Our starting design was an 89-residue helical minibinder, modelled with its third and fourth helices lying against a helical patch of its target, a PIG-L deacetylase family protein from Halomonadaceae. Nothing here was measured: the structures and the outcomes were all computed.

The target sequence was: MKELLGKRILVIGAHPDDEVLGCGGLLAANADAGGESHVLIVSEGNAAQYGQNEEASKLRHSQLVGAGESLGVSQIFHWDYPDMRLDEVPHIELNSHLQNLISGGGYEFVFTHHPYDVNLDHKVVFQSVLVAVRPTPSCCVKGLFTYHVNSSTEWGMACHTDRFIPNAFLDISNWLDRKLNALSVYKDEIREYPHPRSIKAVRDRARVFGSEVGYEAAEAFGVIYWR

The starting binder sequence was: GAKELVREFLRVLEEQDYEDISDEAIDRLEELADEMIEALKDDEEKDIKAMVFKIFLEIIREARGDKKERRFFAEAMHRSARKLLRKVS

Co-folded model of the target and the binder:
């Protein structure tokens, strides 16, 4: 996947921190290679608490901006669709919004959630992204990839076909520490080991992915298409 | 105004050893970030960048014994502050 570095890419997630968990190494590596990375987070990211307020929303947005800046992300889009209720958004509305962003963005490669993740918001985002980047003759996107989100994607256990089975790997051996530093921006989302969202567990998974393909550390992806 | 606050923030930060930023410097940088947030409250993009400084400073304060993490966030903060200075000038 080294060939994707130095390119114009879009990483799409449902909630703030998805982009770091799935693609933090990719984002850092692409910035170092002179590529232009954009991040889109579809939901506000605050629905976990009843009675959300402007201060909590502003903090979450600041964390998203801070994490992106620390990784060298060029542009951050943070939409305000309802967290944990993306399935209640009319599909036409979300699909059209994504289509408008992507068609004007000139992205060569798009990264988003695994389609059978335990989190329904991740499934909704995948479906809408797939519609938005259909490989028609007019679509500029040359590749669509799916990524792993700790404490979510590995719990897609309803049947064998729900499993995230990566078939493309990016060497992030030189960017793992930067991924983990960026994750630390989301301090309130970090958990203690052995929780999959702990710093140790995130590091360990990157090292397991790496060892599957002869790297010290990797981010792993599913290829939907690559043309 | 906002321009002078960002200049002072950069001056204080640039005087520090990024692996060993003093507690007094962190406190002063946090005060400046608070003043920036108020001065920039009508510009959401710019006031968000000042809030990012507070987030990075909290990480730096808590990253005792991890010199690489402290340096990483100090450098990120410096780059972000220089960009903000250009936007408020």
């Amino acid at each position: 996947m080294k060939e994707l570095l130095g390119k114009r890419i879009l990483v799409i997630g449902a909630h703030p921190d998805d982009e770091v968990l799935g693609c933090g190494g990719l984002l850092a590596a692409n910035a170092d290679a002179g590529g232009e990375s954009h991040v889109l987070i579809v939901s506000e990211g605050n629905a976990a608490q009843y009675g959300q307020n402007e201060e909590a929303s502003k903090l979450r947005h600041s964390q998203l901006v801070g994490a992106g800046e620390s990784l060298g992300v060029s542009q951050i889009f943070h939409w305000d669709y309802p967290d944990m209720r993306l399935d209640e958004v009319p599909h036409i509305e979300l699909n059209s919004h994504l289509q408008n962003l992507i068609s004007g963005g000139g992205y060569e490669f798009v990264f988003t959630h695994h389609p059978y993740d335990v989190n329904l918001d991740h499934k909704v985002v995948f479906q809408s992204v797939l519609v938005a980047v259909r490989p028609t003759p007019s679509c500029c996107v040359k590749g669509l990839f799916t990524y792993h989100v700790n404490s979510s994607t590995e719990w897609g256990m309803a049947c064998h076909t729900d499993r995230f089975i990566p078939n493309a790997f990016l060497d992030i051996s030189n960017w793992l520490d930067r991924k983990l530093n960026a994750l630390s921006v989301y301090k309130d989302e970090i958990r203690e080991y052995p929780h999959p969202r702990s710093i140790k567990a995130v590091r360990d998974r990157a090292r397991v992915f790496g060892s599957e393909v002869g790297y010290e550390a990797a981010e792993a992806f599913g290829v939907i298409y690559w043309r | 105004g906002a321009k002078e606050l960002v200049r002072e923030f950069l001056r204080v930060l640039e005087e520090q050893d990024y692996e060993d930023i003093s507690d007094e410097a962190i406190d002063r940088l946090e005060e400046l970030a608070d003043e920036m947030i108020e001065a920039l409250k009508d510009d959401e993009e710019k006031d968000i960048k000042a809030m990012v400084f507070k987030i990075f400073l909290e990480i730096i304060r808590e990253a005792r014994g991890d010199k690489k993490e402290r340096r990483f966030f100090a450098e990120a903060m410096h780059r972000s502050a220089r960009k903000l200075l250009r936007k408020v000038s």

Along binder helix 3, I48, M51, V52, I55 and F56 covered the target stretch from K58 to G66, and I59 met target V185. Salt bridges flanked this hydrophobic strip, joining D47 to target K58, K49 to target E69, and both E58 and E62 to target K187. From helix 4, F72 and F73 settled around target N181, while S80 hydrogen-bonded to target E69. I will always flag target residues as such; all others belong to the binder.

The first candidate was E69->K, on helix 4, where the binder's own glutamate only grazed target N181 and S184. Predicted affinity rose, and this became the current lead. The lysine brushed the same residues just as lightly, so direct contacts did not explain the gain. A positive charge may simply have suited the surroundings better.

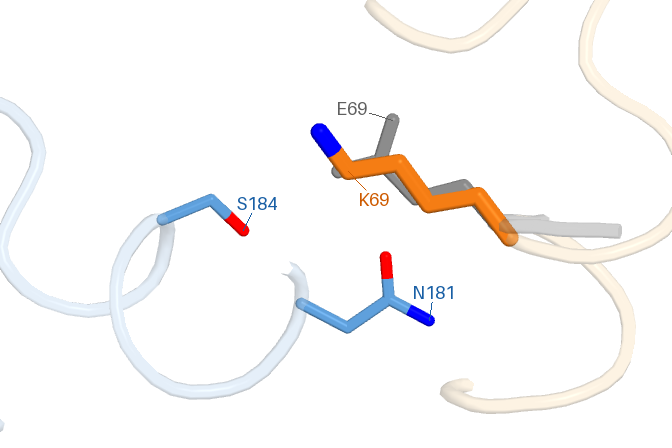
E69->K beside target N181 and S184, with the old side chain in gray, the new one in orange and target residues in blue. In every panel, a dashed line is a polar contact in that particular model; the discussion ignores those that don't recur across predictions.

Next came F73->Q, replacing the helix 4 ring that rested on target N181 and V185. The predicted effect was strongly negative. Glutamine hydrogen-bonded to target S70 but gave up the ring's packing, and its neighbors loosened too: F72 left target S70 and N181, and A76 left target S70. The ring probably anchored this part of the helix in a way one polar contact could not.

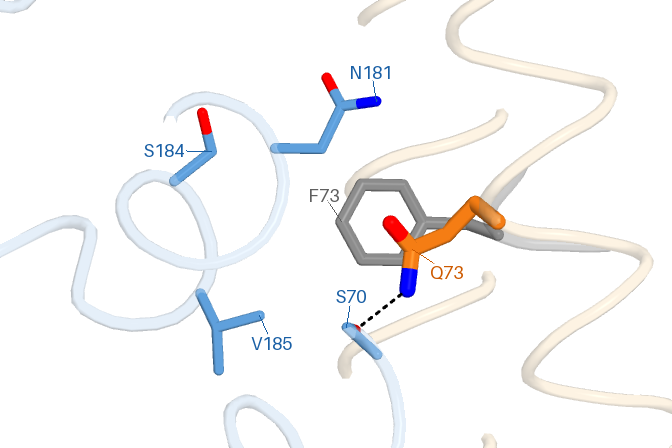
F73->Q with target S70, N181, S184 and V185.

I59->L + F73->I changed two residues that shared target V185, with F73 also lying on target N181. This candidate was expected to be a much weaker binder. L59 reached target S184 and V185, but I73 made no lasting contact. Elsewhere, K68 paired with target D177, K69 hydrogen-bonded to target S184, and R79 approached the like-charged target R178. Losing the ring was a plausible cause, though the leucine or the repulsion could have contributed.

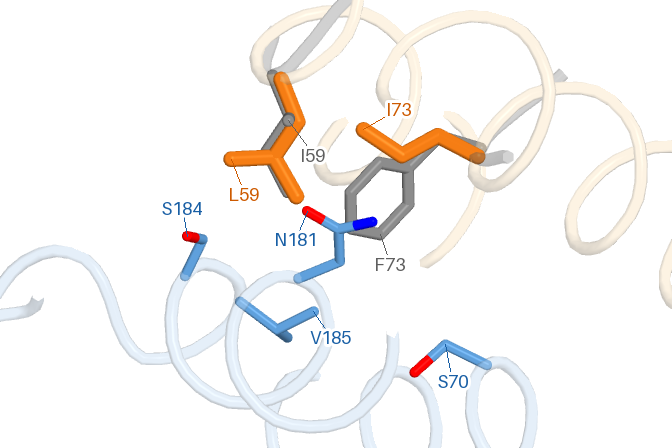
I59->L + F73->I with target S70, N181, S184 and V185.

In E58->Q + A76->V, the old glutamate on helix 3 had a salt bridge to target K187, and the alanine on helix 4 touched target S70. The pair was predicted to stabilize the complex, and both joined E69->K in the current lead. Q58 had no stable partner on the target, whereas V76 lay against both target E69 and S70. The larger valine may have filled spare room, but neither substitution was tested alone.

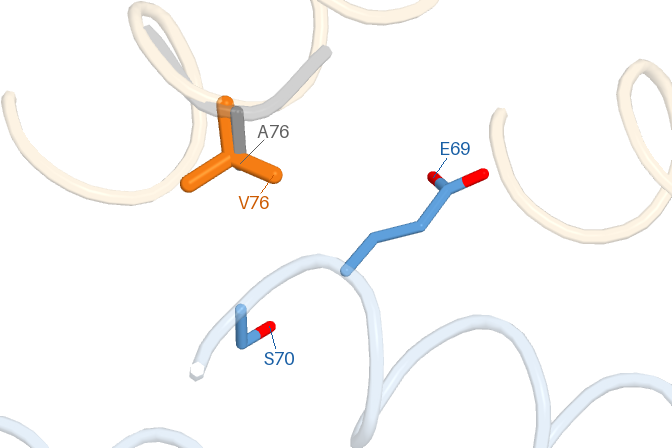
A76->V with target E69 and S70.

On that background came I59->L + F72->L. The isoleucine had touched target V185, and the phenylalanine had spanned target S70, R178 and N181. Predicted affinity fell. L59 added target S184, L72 lost target S70, and K69 engaged target N181 and S184. Leucine at 59 had now appeared in two unfavorable pairs, perhaps because its branching fitted poorly, although each pair also removed a ring.

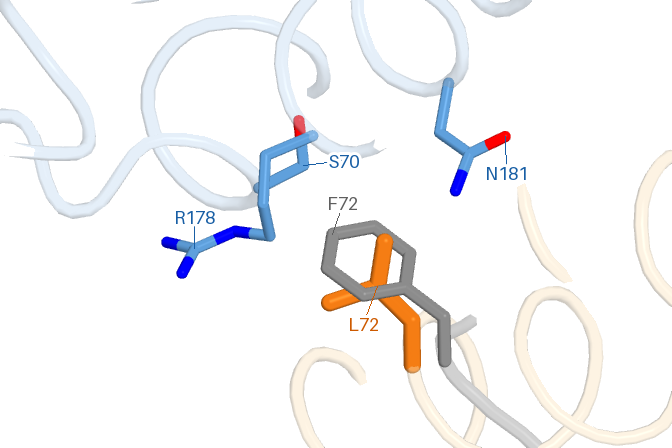
F72->L with target S70, R178 and N181.

F56->Y + F73->V altered the helix 3 ring covering target G66 and the helix 4 ring on target N181 and V185. The predicted effect was negative. Y56 kept its packing and hydrogen-bonded to the backbone of target G66, but V73 had no sustained contact, and V76 slipped off target E69. New contacts from I55 and K69 apparently could not compensate. Valine was probably too short to stand in for the ring.

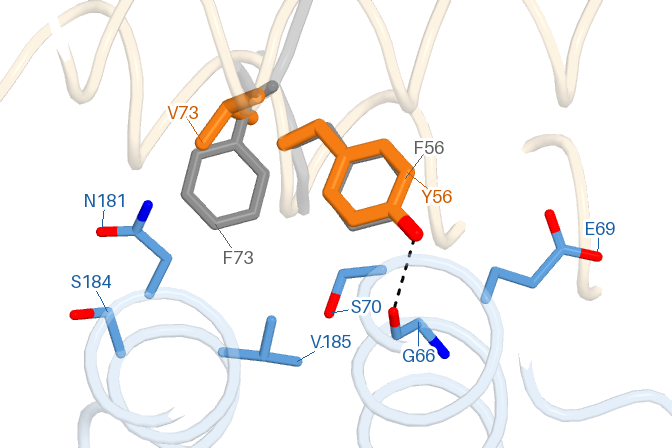
F56->Y + F73->V with target G66, E69, S70, N181, S184 and V185.

D47->E + F72->T lengthened the helix 3 acid paired with target K58 and shrank the side chain lying across target S70, R178 and N181. Predicted affinity hardly moved, and the current lead stayed. E47 preserved the salt bridge and also leaned on target K58, while T72 only skimmed target N181. Either the ring at 72 mattered little, or extra packing by E47, M51 and K69 offset its loss.

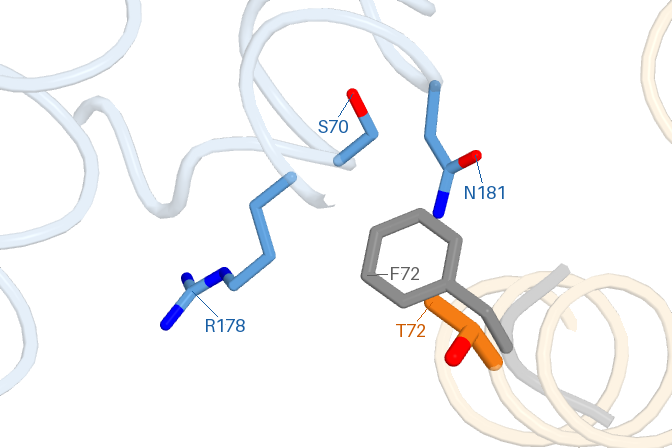
F72->T with target S70, R178 and N181.

Farther along helix 4, K83->R replaced a lysine that had no regular contact with the target. The predicted effect was neutral, and it was not kept. Arginine found no partner either, so exchanging one positive side chain for another presumably left the interface undisturbed.

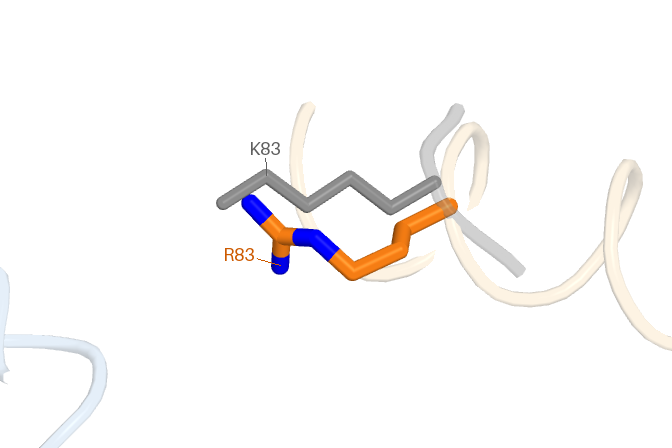
K83->R, with no target residue near enough to be drawn.

E62->D shortened the helix 3 acid that formed a salt bridge with target K187. This candidate was expected to bind about as well as the current lead, which remained in place. Aspartate still made the bridge, suggesting that either length could deliver the charge.

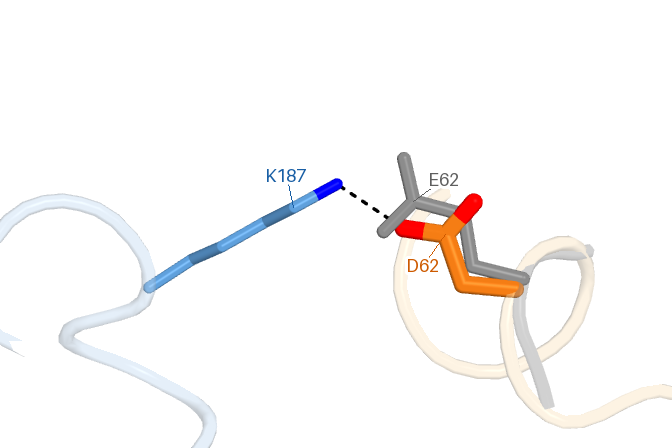
E62->D with target K187.

I59->V trimmed a carbon from the helix 3 residue resting on target V185. Predicted affinity was essentially unchanged, so isoleucine stayed. The valine sat against target S184 instead, while E62 gained packing on target K187 and K69 hydrogen-bonded to target S184. A smaller side chain with the same beta-branching seemed to be tolerated.

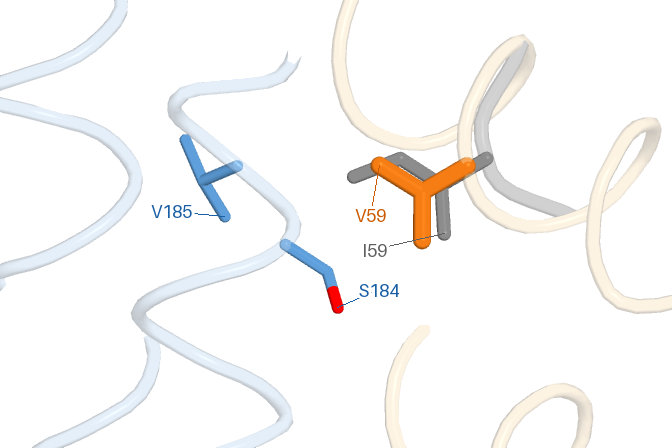
I59->V with target S184 and V185.

E62->P returned to the partner of target K187. It was predicted to destabilize the complex. Proline made no persistent contact, and with Q58 already in place, neither original bridge to that lysine remained. Proline also lacks the backbone NH that a helix uses for hydrogen bonding, so lost charge and helix strain were both plausible causes.

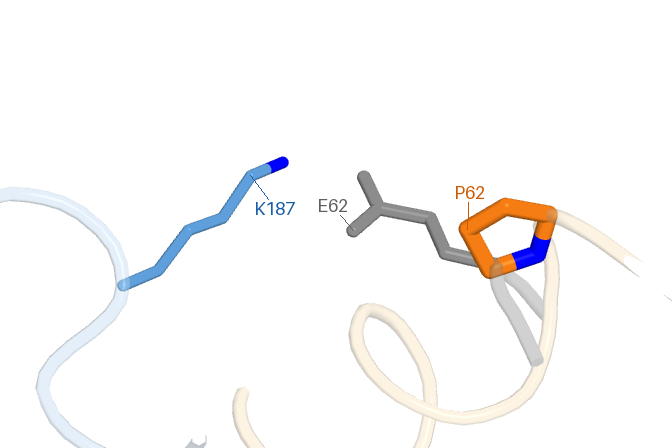
E62->P with target K187.

I55->P lay in the middle of the helix 3 strip, where isoleucine pressed against target S62 and Q63. Predicted affinity fell sharply. P55 had no dependable hold on the target, although M51 picked up target S62. The substitution probably cost twice, removing central packing and disturbing the helix that carried the neighboring contacts.

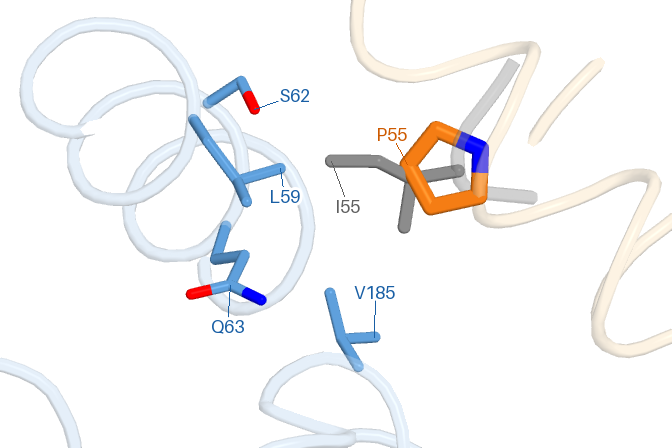
I55->P with target L59, S62, Q63 and V185.

F56->Y + F73->Y added a hydroxyl to the ring over target G66 and to the ring on target N181 and V185. The result was expected to be a weaker binder. Yet both tyrosines kept their packing and gained hydrogen bonds, to the backbones of target G66 and N181 respectively. As in the earlier Y56 candidate, V76 lost target E69. Burying a hydroxyl strips it of water, a cost the new bonds may not have repaid, but the two positions could not be judged separately.

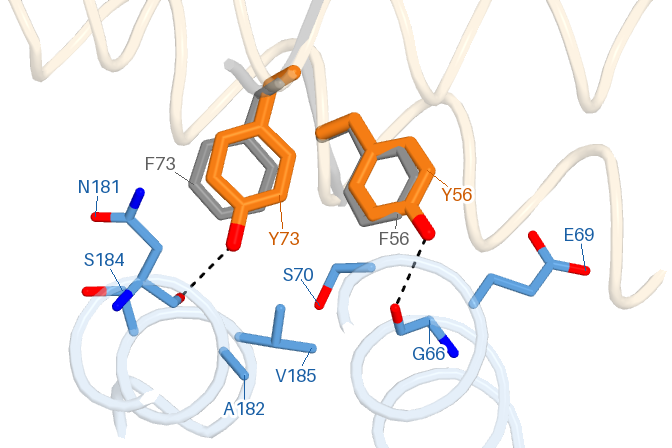
F56->Y + F73->Y with target residues including G66, E69, N181 and V185.

V52->M + F73->Q changed the helix 3 valine nestled among target S62, V65 and G66, along with the ring on target N181 and V185. The pair was predicted to destabilize the complex severely. M52 traded target S62 for target E69, with which K83 also formed a salt bridge, while Q73 scarcely reached target S70. Glutamine at 73 had been very costly alone, so it was the likelier cause, and the methionine's own effect stayed unknown.

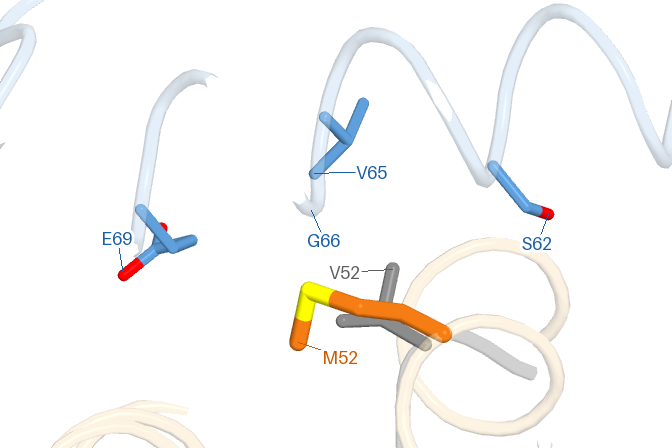
V52->M with target S62, V65, G66 and E69.

F72->H put a smaller, polar ring where phenylalanine had met target S70, R178 and N181. Predicted affinity held about level, and the current lead was retained. Histidine stayed against target N181 and hydrogen-bonded to both the side chain and backbone of target S70. Together with the threonine result, this suggested that this polar patch did not require a large hydrophobic partner.

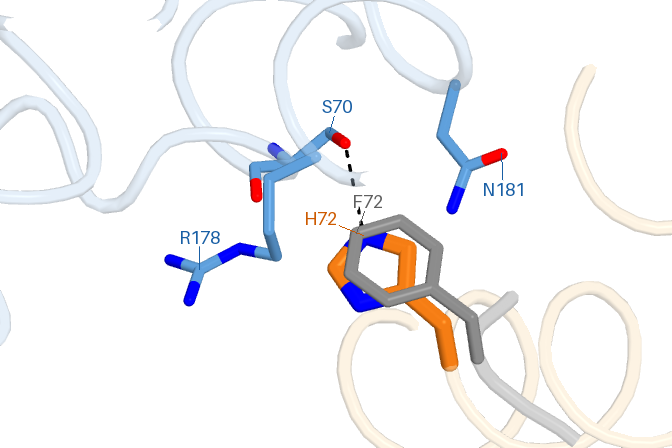
F72->H with target S70, R178 and N181.

K49->H + M77->A replaced the helix 3 lysine bridged to target E69 and a helix 4 methionine with no consistent target contact. The predicted effect was negligible, and neither was carried forward. H49 hydrogen-bonded to target E69, and A77 remained out of contact. The hydrogen bond may have been an adequate replacement for the salt bridge.

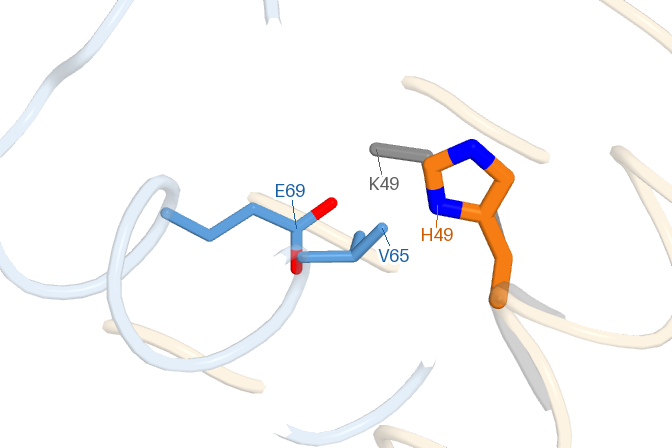
K49->H with target V65 and E69.

I48->E + K69->N changed the helix 3 isoleucine seated on target H61, S62 and V65, and the lysine that lightly touched target N181 and S184. Predicted affinity fell steeply. The binder could no longer be placed reliably on the target, so there were no new contacts to read. A charge in a snug hydrophobic position was a likely problem, but the pair also removed the lysine that had helped earlier.

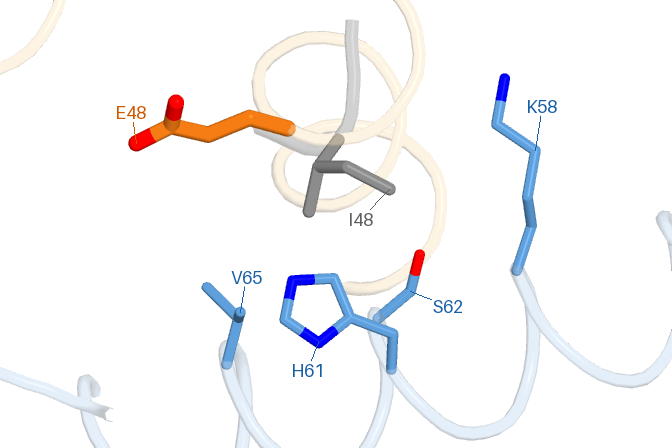
I48->E, laid onto the earlier design's pose, with target K58, H61, S62 and V65.

The best design overall was therefore E58->Q + E69->K + A76->V. It was expected to be a stronger binder than the start, and its interface was modelled with confidence.

Its sequence was: GAKELVREFLRVLEEQDYEDISDEAIDRLEELADEMIEALKDDEEKDIKAMVFKIFLQIIREARGDKKKRRFFAEVMHRSARKLLRKVS

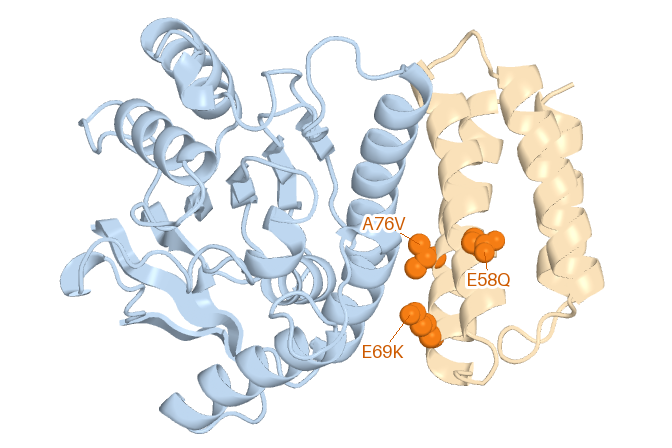
The whole final complex, with the target in pale blue, the binder in pale orange and the side chains that differ from the start as orange spheres.

So what did this target want from a binder? The predictions favored an unbroken helix 3 with a hydrophobic face, I48, V52, I55 and F56, laid along the target from H61 to G66, and a beta-branched residue at 59 near target S184 and V185. On helix 4 they favored phenylalanine at 73, against target N181 and V185; every candidate that replaced it fared worse. They also favored lysine over glutamate at 69, and valine at 76 together with glutamine at 58.

Around that core, the predictions allowed more freedom: an acid at 47 for target K58, either acid at 62 for target K187, a hydrogen-bond donor at 49 for target E69, and even a polar residue at 72. They argued against proline in helix 3 and, less certainly because these came only in pairs, against a charge at 48, leucine at 59 and tyrosine at 56. Above all, they favored preserving the central packing over trading it for extra hydrogen bonds.